Designing a nanobody against a DUF2218 domain-containing protein

The target is a DUF2218 domain-containing protein, and the sequence used may be just one domain of it. The site is a patch of strands and loops with a helix at one edge, mixing charged side chains with nonpolar ones.

Target sequence: MGMISASNAVRTATGMIRRLKPGYRLELLSFKKDRSVTITRLGPGSLVVAEAGFEHHRWEVGEDEALRLLRDAIDREFPRSHQLRFSVRQDAGAE

Starting nanobody, 117 residues: QVQLQESGGGLVQPGGSLRLSCAASGFALSNRNSRWYRQAPGEEREFVAFINAGGDYINYADSVKGRFTISRDNGKNTLYLQMNSLKPEDTAVYFCVAGAKYRRASWGQGTQVTVSS

The two are predicted to dock like this:
Amino acid sequence: MGMISASNAVRTATGMIRRLKPGYRLELLSFKKDRSVTITRLGPGSLVVAEAGFEHHRWEVGEDEALRLLRDAIDREFPRSHQLRFSVRQDAGAE
Amino acid sequence: QVQLQESGGGLVQPGGSLRLSCAASGFALSNRNSRWYRQAPGEEREFVAFINAGGDYINYADSVKGRFTISRDNGKNTLYLQMNSLKPEDTAVYFCVAGAKYRRASWGQGTQVTVSS
């Protein structure tokens, strides 16, 4: 469990996602943990992007679209955050 | 209506084998990325195996690699998990999961696998 700068969140998360093992997910959380953006890698070109907070979305898409959706989800869910919590863990399956 | 039904679970001794089946109805498995997850008592669910819609990419969790094989029979619209060299650590409820773009994934109810002496 770590912290990242919100201003660097897209760049930092992109690097983490490119190294993400299949079956693992990156979670980004607000400080209060009441909003989240989660990226799961299932395989090359197969990612799940999930958003839970001000909005609720789930996308199963390729890597390029996942990174675009990630940027949009971070902007929606963390508009006033200075820092975000992050973790990389085994995927538990999003509903 | 989209449904997934798992079968083939049971009690088996360490070193034994089981084959899990997951019959899909209401959609074609060849159009969905499909996967298996498992959940041991007191644990979070964990990824086990993945097969993409095209059938040309397959991946496994490190803990099952070399022992488990995911496969799909499109003619029967059924996903399989062949489990060999079973260990007590493999004891869990196993869930079949079919992905969906822009929608929640479809989950089966699960089938219990128990590996015990």
């Amino acid at each position: 469990m770590g912290m990242i700068s919100a201003s660097n969140a897209v760049r930092t998360a992109t690097g983490m996602i490119r190294r993400l093992k299949p079956g693992y997910r990156l979670e980004l959380l607000s400080f209060k943990k009441d909003r989240s953006v989660t990226i799961t890698r299932l395989g090359p070109g197969s990612l799940v992007v999930a958003e839970a907070g001000f909005e609720h979305h789930r996308w199963e898409v390729g890597e390029d679209e996942a990174l675009r959706l990630l940027r949009d989800a971070i902007d929606r869910e963390f508009p006033r955050s200075h820092q975000l919590r992050f973790s990389v863990r085994q995927d538990a399956g999003a509903e | 209506q989209v449904q997934l039904q798992e079968s083939g679970g049971g009690l088996v001794q360490p070193g034994g084998s089981l084959r899990l089946s997951c019959a899909a109805s209401g959609f074609a498995l060849s159009n969905r990325n499909s996967r298996w997850y498992r959940q041991a008592p007191g644990e979070e669910r964990e990824f086990v195996a993945f097969i993409n819609a095209g059938g040309d990419y397959i991946n496994y969790a490190d803990s099952v690699k070399g022992r488990f094989t995911i496969s799909r029979d499109n003619g029967k619209n059924t996903l399989y998990l062949q489990m060999n060299s079973l260990k007590p650590e493999d004891t869990a409820v196993y869930f079949c999961v079919a992905g969906a773009k822009y929608r929640r994934a479809s989950w089966g109810q699960g089938t219990q696998v128990t590996v015990s002496s």

All structures and changes in binding here are computed, and none has been measured. Numbering runs sequentially along each chain rather than following an antibody scheme.

In the starting model, the binder's CDR1 meets target Glu60, its CDR2 lies along target Leu42 to Ser46, and its CDR3 reaches target Arg58, Trp59 and Glu65. Framework residues contact the target's Lys21 to Gly23 loop and its tail. Every mutation is in the binder, and each mutant is compared with the current lead, initially the starting design.

Is lysine 101 to leucine harmful or helpful to the complex? Very harmful, by prediction. Lys101, in CDR3, only grazes target Glu60, Val61 and Glu65, yet the mutant cannot be placed reliably on the target. Losing a positive charge beside these glutamates may be the cause.

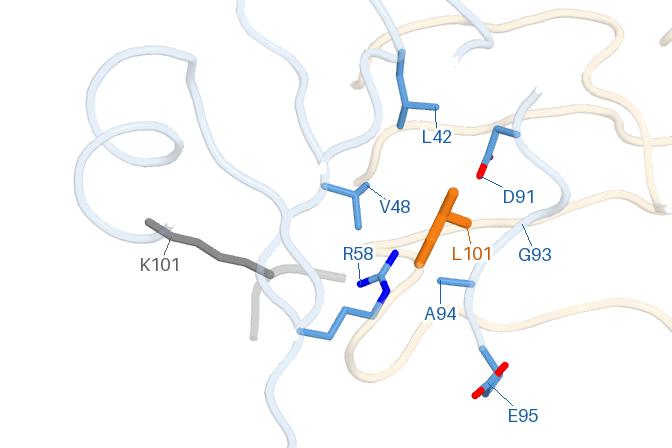
Lysine 101 to leucine, overlaid on the earlier pose, with the old side chain gray, the new one orange and target residues including Leu42, Arg58 and Glu95 blue. Throughout, dashed lines are the polar contacts of just the one model drawn; the discussion ignores those that don't recur across predictions.

True or false: glycine 99 to asparagine with alanine 100 to glutamine would boost affinity. False; predicted affinity falls sharply. Both small CDR3 residues sit at the fringe of target Glu60, with Ala100 also near target Arg58, and the mutant gives no trustworthy complex. Larger side chains might crowd the loop's base, but the two effects cannot be separated.

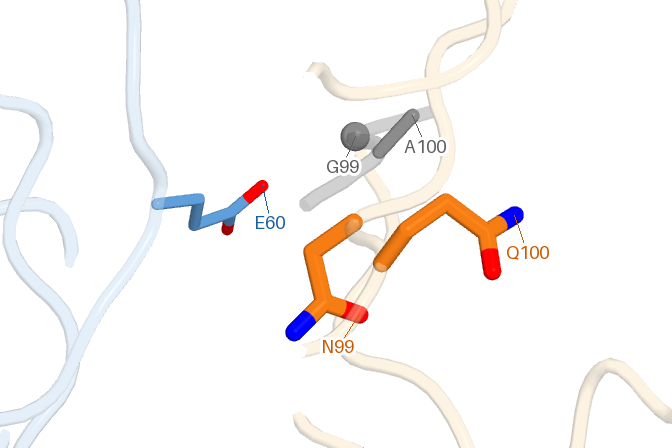
Glycine 99 to asparagine and alanine 100 to glutamine, with target Glu60.

What happens to binding with phenylalanine 50 to lysine and lysine 101 to arginine? It likely drops a long way. Phe50, in CDR2, rests against target Leu42 and Ser46, and the mutant's placement is uncertain. Arginine keeps the charge at 101, while lysine puts a charge beside a nonpolar leucine, though either mutation could be responsible.

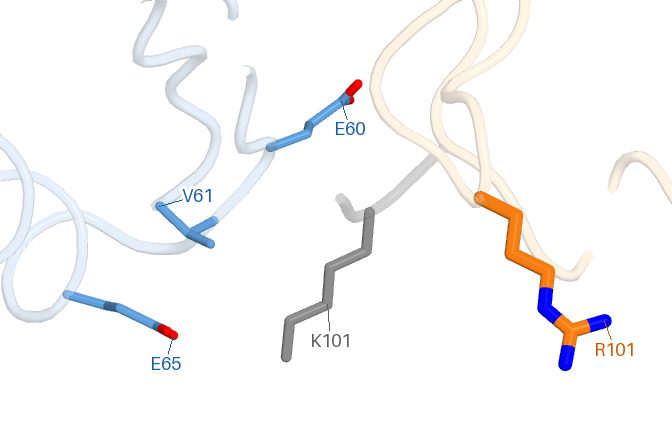
Lysine 101 to arginine, overlaid on the earlier pose, with target Glu60, Val61 and Glu65.

Were the binder to carry phenylalanine 50 to tyrosine and tyrosine 102 to arginine, how would it fare? Likely on par with the current lead, which stays. Tyr50 keeps the contact with target Leu42 and adds a hydrogen bond to target Ser46. In CDR3, Arg102 trades the tyrosine's contact with target Trp59 and hydrogen bond to target Glu65 for a salt bridge with that glutamate. Gains and losses may cancel.

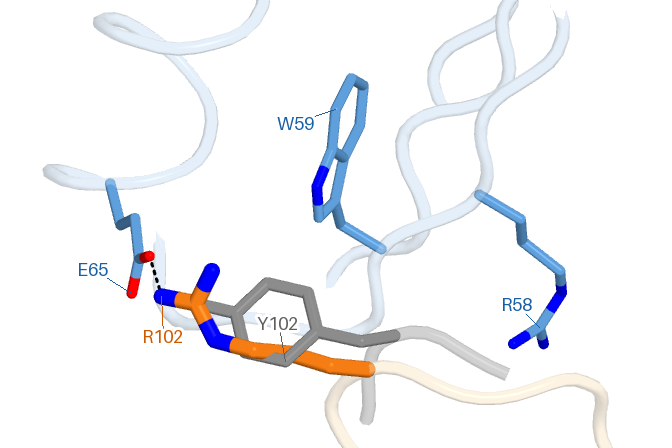
Tyrosine 102 to arginine, with target Arg58, Trp59 and Glu65.

Is binding impaired by phenylalanine 50 to tryptophan with lysine 101 to isoleucine? Yes, severely, in the prediction. No dependable binding geometry emerges. Tryptophan may be too bulky for the space by target Leu42 and Ser46, but the mutant also removes the charge at 101, and that alone might suffice.

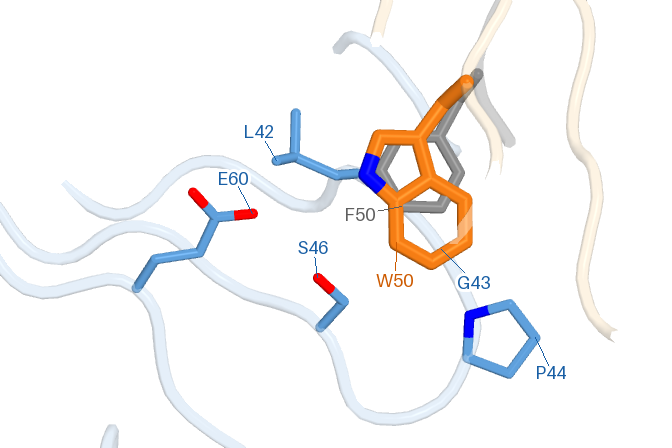
Phenylalanine 50 to tryptophan, with target Leu42, Ser46 and Glu60.

Compared with the current lead, does arginine 35 to tyrosine improve binding? No, predicted binding declines steeply. Arg35, in CDR1, lies against target Leu42 and forms a salt bridge with target Glu60, despite the like charge of target Arg58 nearby. With tyrosine, the complex cannot be modelled convincingly. A neutral ring probably cannot replace a long side chain that offers both nonpolar contact and a charged tip.

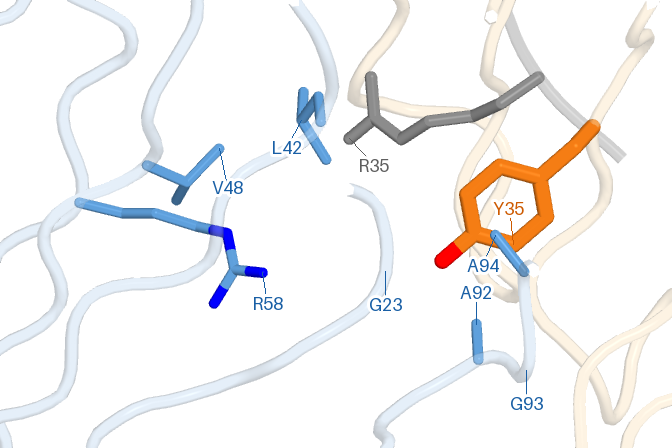
Arginine 35 to tyrosine, with target residues including Leu42, Val48 and Arg58.

Is tyrosine 57 to proline harmful or helpful? Helpful, by prediction, and this mutant becomes the current lead. Tyr57, in CDR2, lies over target Gly43 and Pro44, whereas proline only brushes Pro44. Meanwhile the binder's framework Phe47 gains contact with target Pro22 and Leu42 and loses its backbone hydrogen bond to target Asp91. The smaller, stiffer residue may let the binder settle more snugly onto that nonpolar surface.

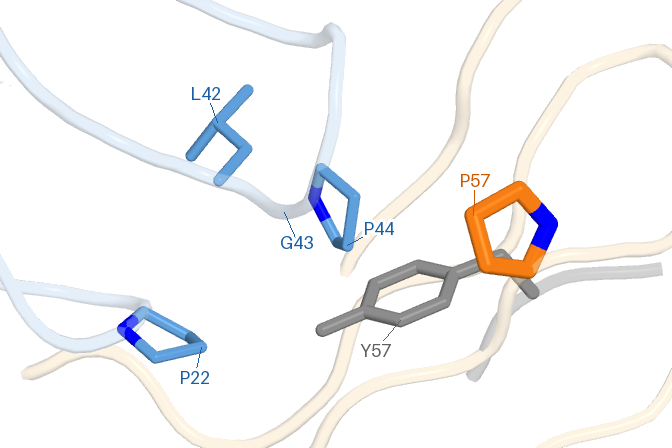
Tyrosine 57 to proline, with target Pro22, Leu42, Gly43 and Pro44.

True or false: alanine 100 to glutamine with alanine 105 to serine would boost affinity. False; predicted affinity stays level, and neither mutation is kept. Gln100 makes the same backbone hydrogen bond to target Arg58 as alanine does in the current lead. Ser105, in CDR3, replaces a faint contact with hydrogen bonds to target Arg58 and Glu95. Such bonds may merely replace ones made with water.

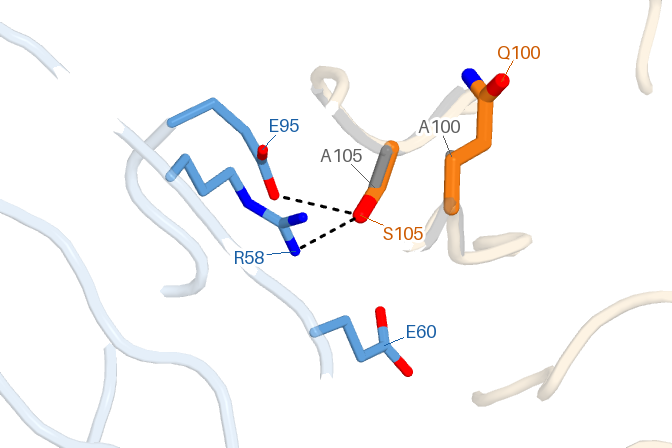
Alanine 105 to serine and alanine 100 to glutamine, with target Arg58, Glu60 and Glu95.

What happens to binding with lysine 101 to leucine and tyrosine 102 to asparagine? It likely goes down. In the current lead, Lys101 pairs backbone to backbone with target Glu60 and touches target Val61, while Tyr102 leans on target Trp59. In the mutant, Leu101 takes over Trp59 and Asn102 pairs with the backbone of target Arg58. Binder residues 100 and 103 lose their bonds to Arg58, suggesting that CDR3 has slipped, and a new contact between binder Asn59 and target Leu42 does not appear to compensate.

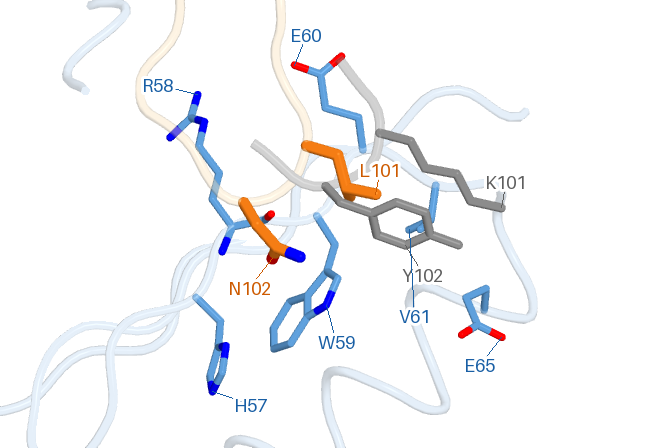
Lysine 101 to leucine and tyrosine 102 to asparagine, with target Arg58, Trp59, Glu60 and Val61.

Were the binder to carry tyrosine 102 to asparagine alone, how would it fare? Likely worse than the current lead. Asn102 again gives up target Trp59 for the backbone of target Arg58, and binder Lys101 loses its backbone bond to target Glu60. This mutation is therefore enough to disturb the loop, perhaps because a short polar side chain cannot cover the tryptophan.

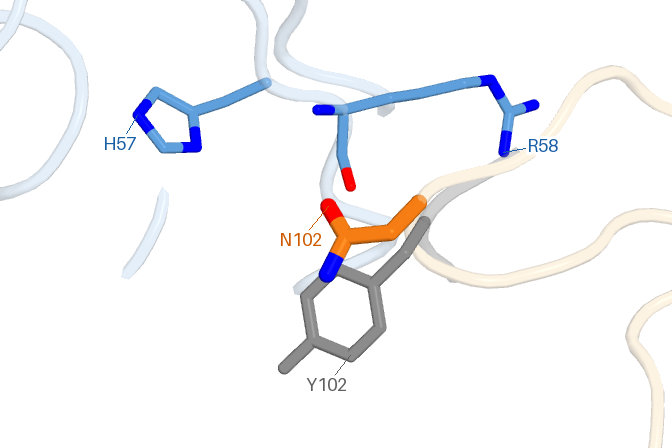
Tyrosine 102 to asparagine, with the old binder overlaid on the new pose beside target His57 and Arg58.

Is binding impaired by phenylalanine 50 to histidine with alanine 100 to glutamine? Not at all; predicted binding is enhanced, and both mutations join the current lead. His50 keeps a ring against target Leu42 and adds a hydrogen bond to target Ser46, while Gln100 retains the backbone bond to target Arg58. A compact polar ring plausibly suits this mixed surface. However, neither mutation is tested alone, and tyrosine made the same bond in a mutant with no net gain.

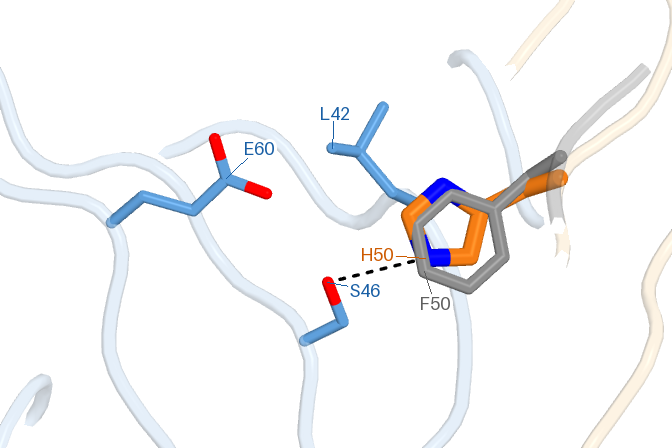
Phenylalanine 50 to histidine, with target Leu42, Ser46 and Glu60.

Does arginine 35 to methionine with asparagine 52 to proline improve on the current lead? No, computed binding is far weaker, and the mutant finds no clear position. Methionine could still offer nonpolar contact to target Leu42, but it cannot form a salt bridge with target Glu60. Asn52, in CDR2, only skims target Ser46, though proline there might also distort the loop.

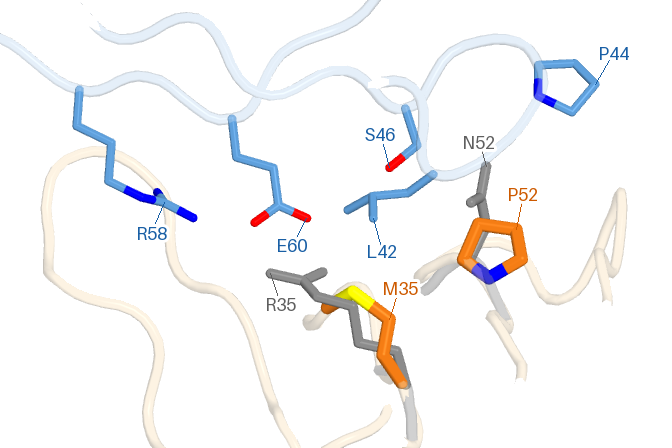
Arginine 35 to methionine and asparagine 52 to proline, overlaid on the earlier pose, with target Leu42, Ser46, Arg58 and Glu60.

Is asparagine 52 to lysine with arginine 104 to proline harmful or helpful? Helpful, by prediction, and both are carried into the current lead. Lys52 lightly touches target Pro44, Gly45 and Ser46. In CDR3, Pro104 exchanges the arginine's contact with target Glu95 for slight ones with Glu95 and Arg58. These contacts do not explain the gain; proline may steady the loop, but neither mutation is isolated.

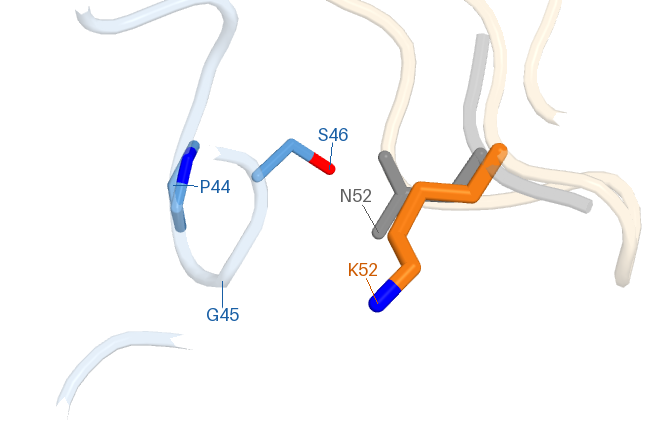
Asparagine 52 to lysine, with target Pro44, Gly45 and Ser46.

True or false: lysine 101 to histidine with tyrosine 102 to tryptophan would boost affinity. False; predicted affinity drops greatly. Lys101 now forms a salt bridge with target Glu65, which histidine reduces to a hydrogen bond. Trp102 spreads across target Trp59, Val61, Glu65 and Leu69 and takes over the backbone bond to target Glu60, while binder Gln100 and Arg103 lose their bonds to target Arg58. The extra contact seems to come at the cost of the loop's alignment.

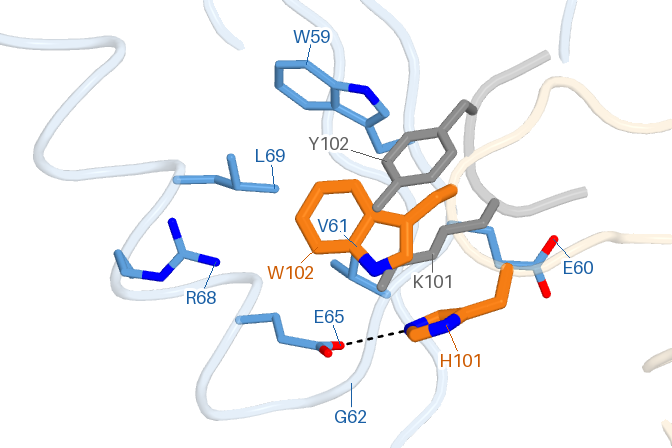
Lysine 101 to histidine and tyrosine 102 to tryptophan, with target Trp59, Glu60, Val61, Glu65 and Leu69.

What happens to binding with arginine 35 to lysine and lysine 101 to proline? It likely falls steeply, and no credible complex is found. Arg35 bridges target Glu60 and Glu95 in the current lead, which the shorter lysine may not manage. Proline at 101 has neither a charge for target Glu65 nor a backbone hydrogen to donate. Either change could account for the loss.

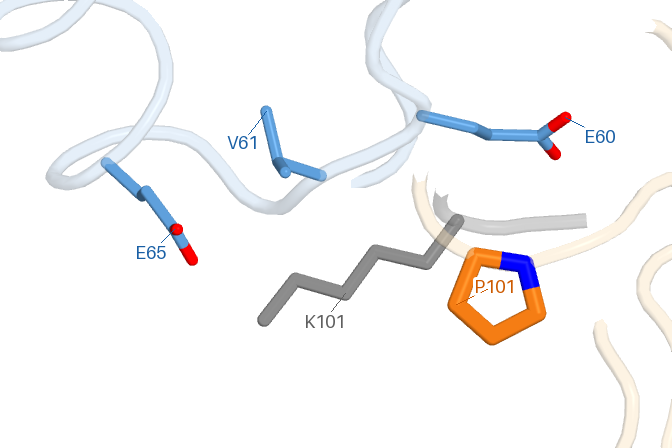
Lysine 101 to proline, overlaid on the earlier pose, with target Glu60, Val61 and Glu65.

Were the binder to carry histidine 50 to proline and asparagine 59 to tyrosine, how would it fare? Likely far worse than the current lead. His50 sits against target Leu42, and Asn59, also in CDR2, against target Pro22 and Gly43, but the mutant's docking is unresolved. Proline could disrupt the binder's strand, or tyrosine could overfill a close fit.

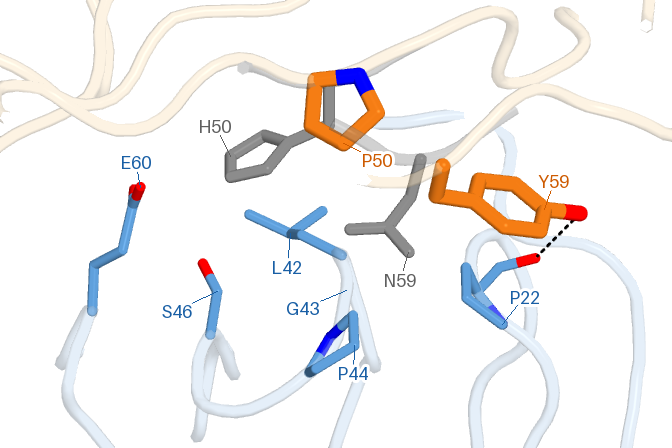
Asparagine 59 to tyrosine and histidine 50 to proline, with target Pro22, Leu42, Gly43 and Ser46.

Is binding impaired by lysine 101 to methionine? Yes, heavily, according to the prediction. Met101 keeps the backbone bond to target Glu60 but loses the salt bridge with target Glu65 and the contact with target Val61. Binder Gln100 and Arg103 also release target Arg58. Since methionine is similarly long and flexible, the lysine's charge probably helps hold CDR3 in place.

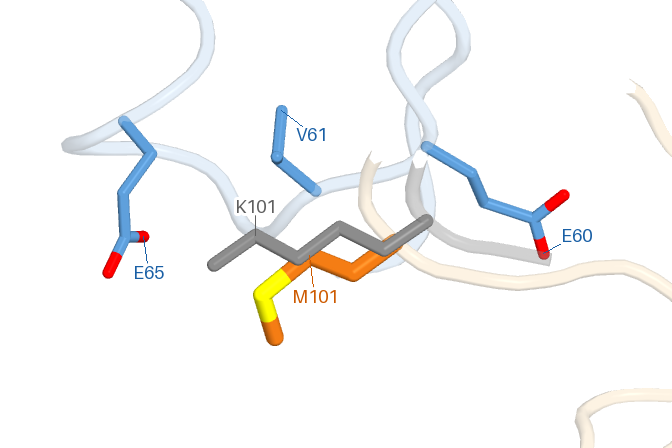
Lysine 101 to methionine, with target Glu60, Val61 and Glu65.

Compared with the current lead, does arginine 35 to histidine with asparagine 59 to phenylalanine improve binding? No, modelled binding declines sharply, leaving the binder's position in doubt. Histidine is short and mostly neutral, a poor match for target Glu60 and Glu95. Phenylalanine may add crowding at target Pro22 and Gly43, though its share is unknown.

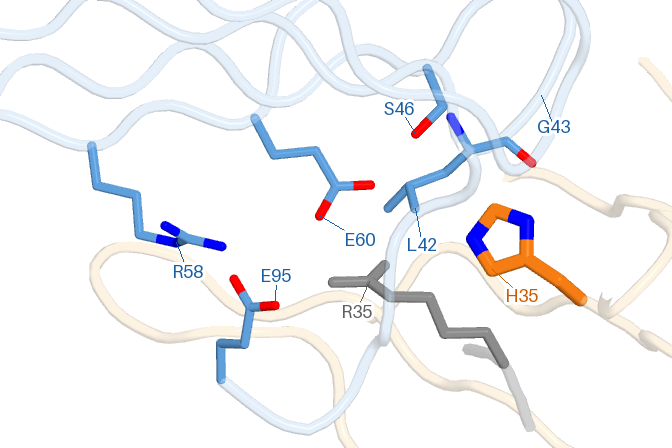
Arginine 35 to histidine, with target Leu42, Arg58, Glu60 and Glu95.

Is arginine 35 to glycine with glycine 99 to threonine harmful or helpful? Very harmful, by prediction, with no reliable arrangement of the two proteins. Glycine removes the side chain that meets target Leu42, Glu60 and Glu95. Threonine adds a branched group near target Glu60 and could contribute too.

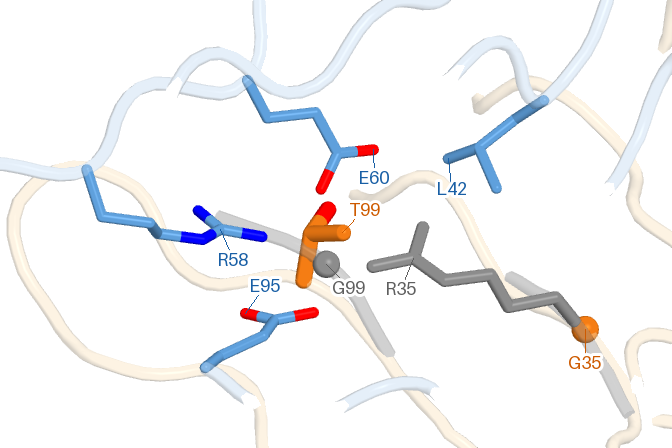
Arginine 35 to glycine and glycine 99 to threonine, overlaid on the earlier pose, with target Leu42, Arg58, Glu60 and Glu95.

The best design overall carries phenylalanine 50 to histidine, asparagine 52 to lysine, tyrosine 57 to proline, alanine 100 to glutamine and arginine 104 to proline. It is predicted to bind far better than the starting design, with a confidently modelled interface.

Final sequence: QVQLQESGGGLVQPGGSLRLSCAASGFALSNRNSRWYRQAPGEEREFVAHIKAGGDPINYADSVKGRFTISRDNGKNTLYLQMNSLKPEDTAVYFCVAGQKYRPASWGQGTQVTVSS

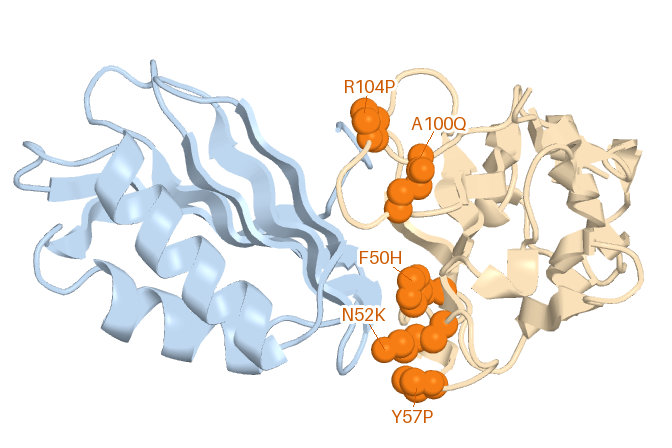
The final complex, with the target pale blue, the binder pale orange and side chains that differ from the start as orange spheres.

What does this target want from a binder? The predictions favor arginine at binder position 35, against target Leu42, Glu60 and Glu95, and lysine at 101, reaching target Glu65. Every mutant replacing either does worse. They also favor a CDR3 backbone aligned with target Arg58 and Glu60, with Tyr102 on target Trp59, although arginine at 102 is tolerated alongside Tyr50.

Around target Pro22 and Leu42 to Pro44, the models prefer a modest ring at binder position 50, proline at 57 and the framework's Phe47. His50 remains on target Leu42 in the final model without its bond to target Ser46. His50 with Gln100, and Lys52 with Pro104, are supported only as pairs. The binder's Asn33, Tyr37, Glu44, Arg45, Asp62 and Trp107 also contact the target, but their importance is untested.

The predictions argue against removing the charge at binder position 35 or 101, or putting asparagine at 102. More tentatively, since these changes come only in pairs, they disfavor enlarging Gly99, an aromatic ring at 59, and lysine, tryptophan or proline at 50. Added contacts appear to be worth little when they pull CDR3 out of line with the target's strand.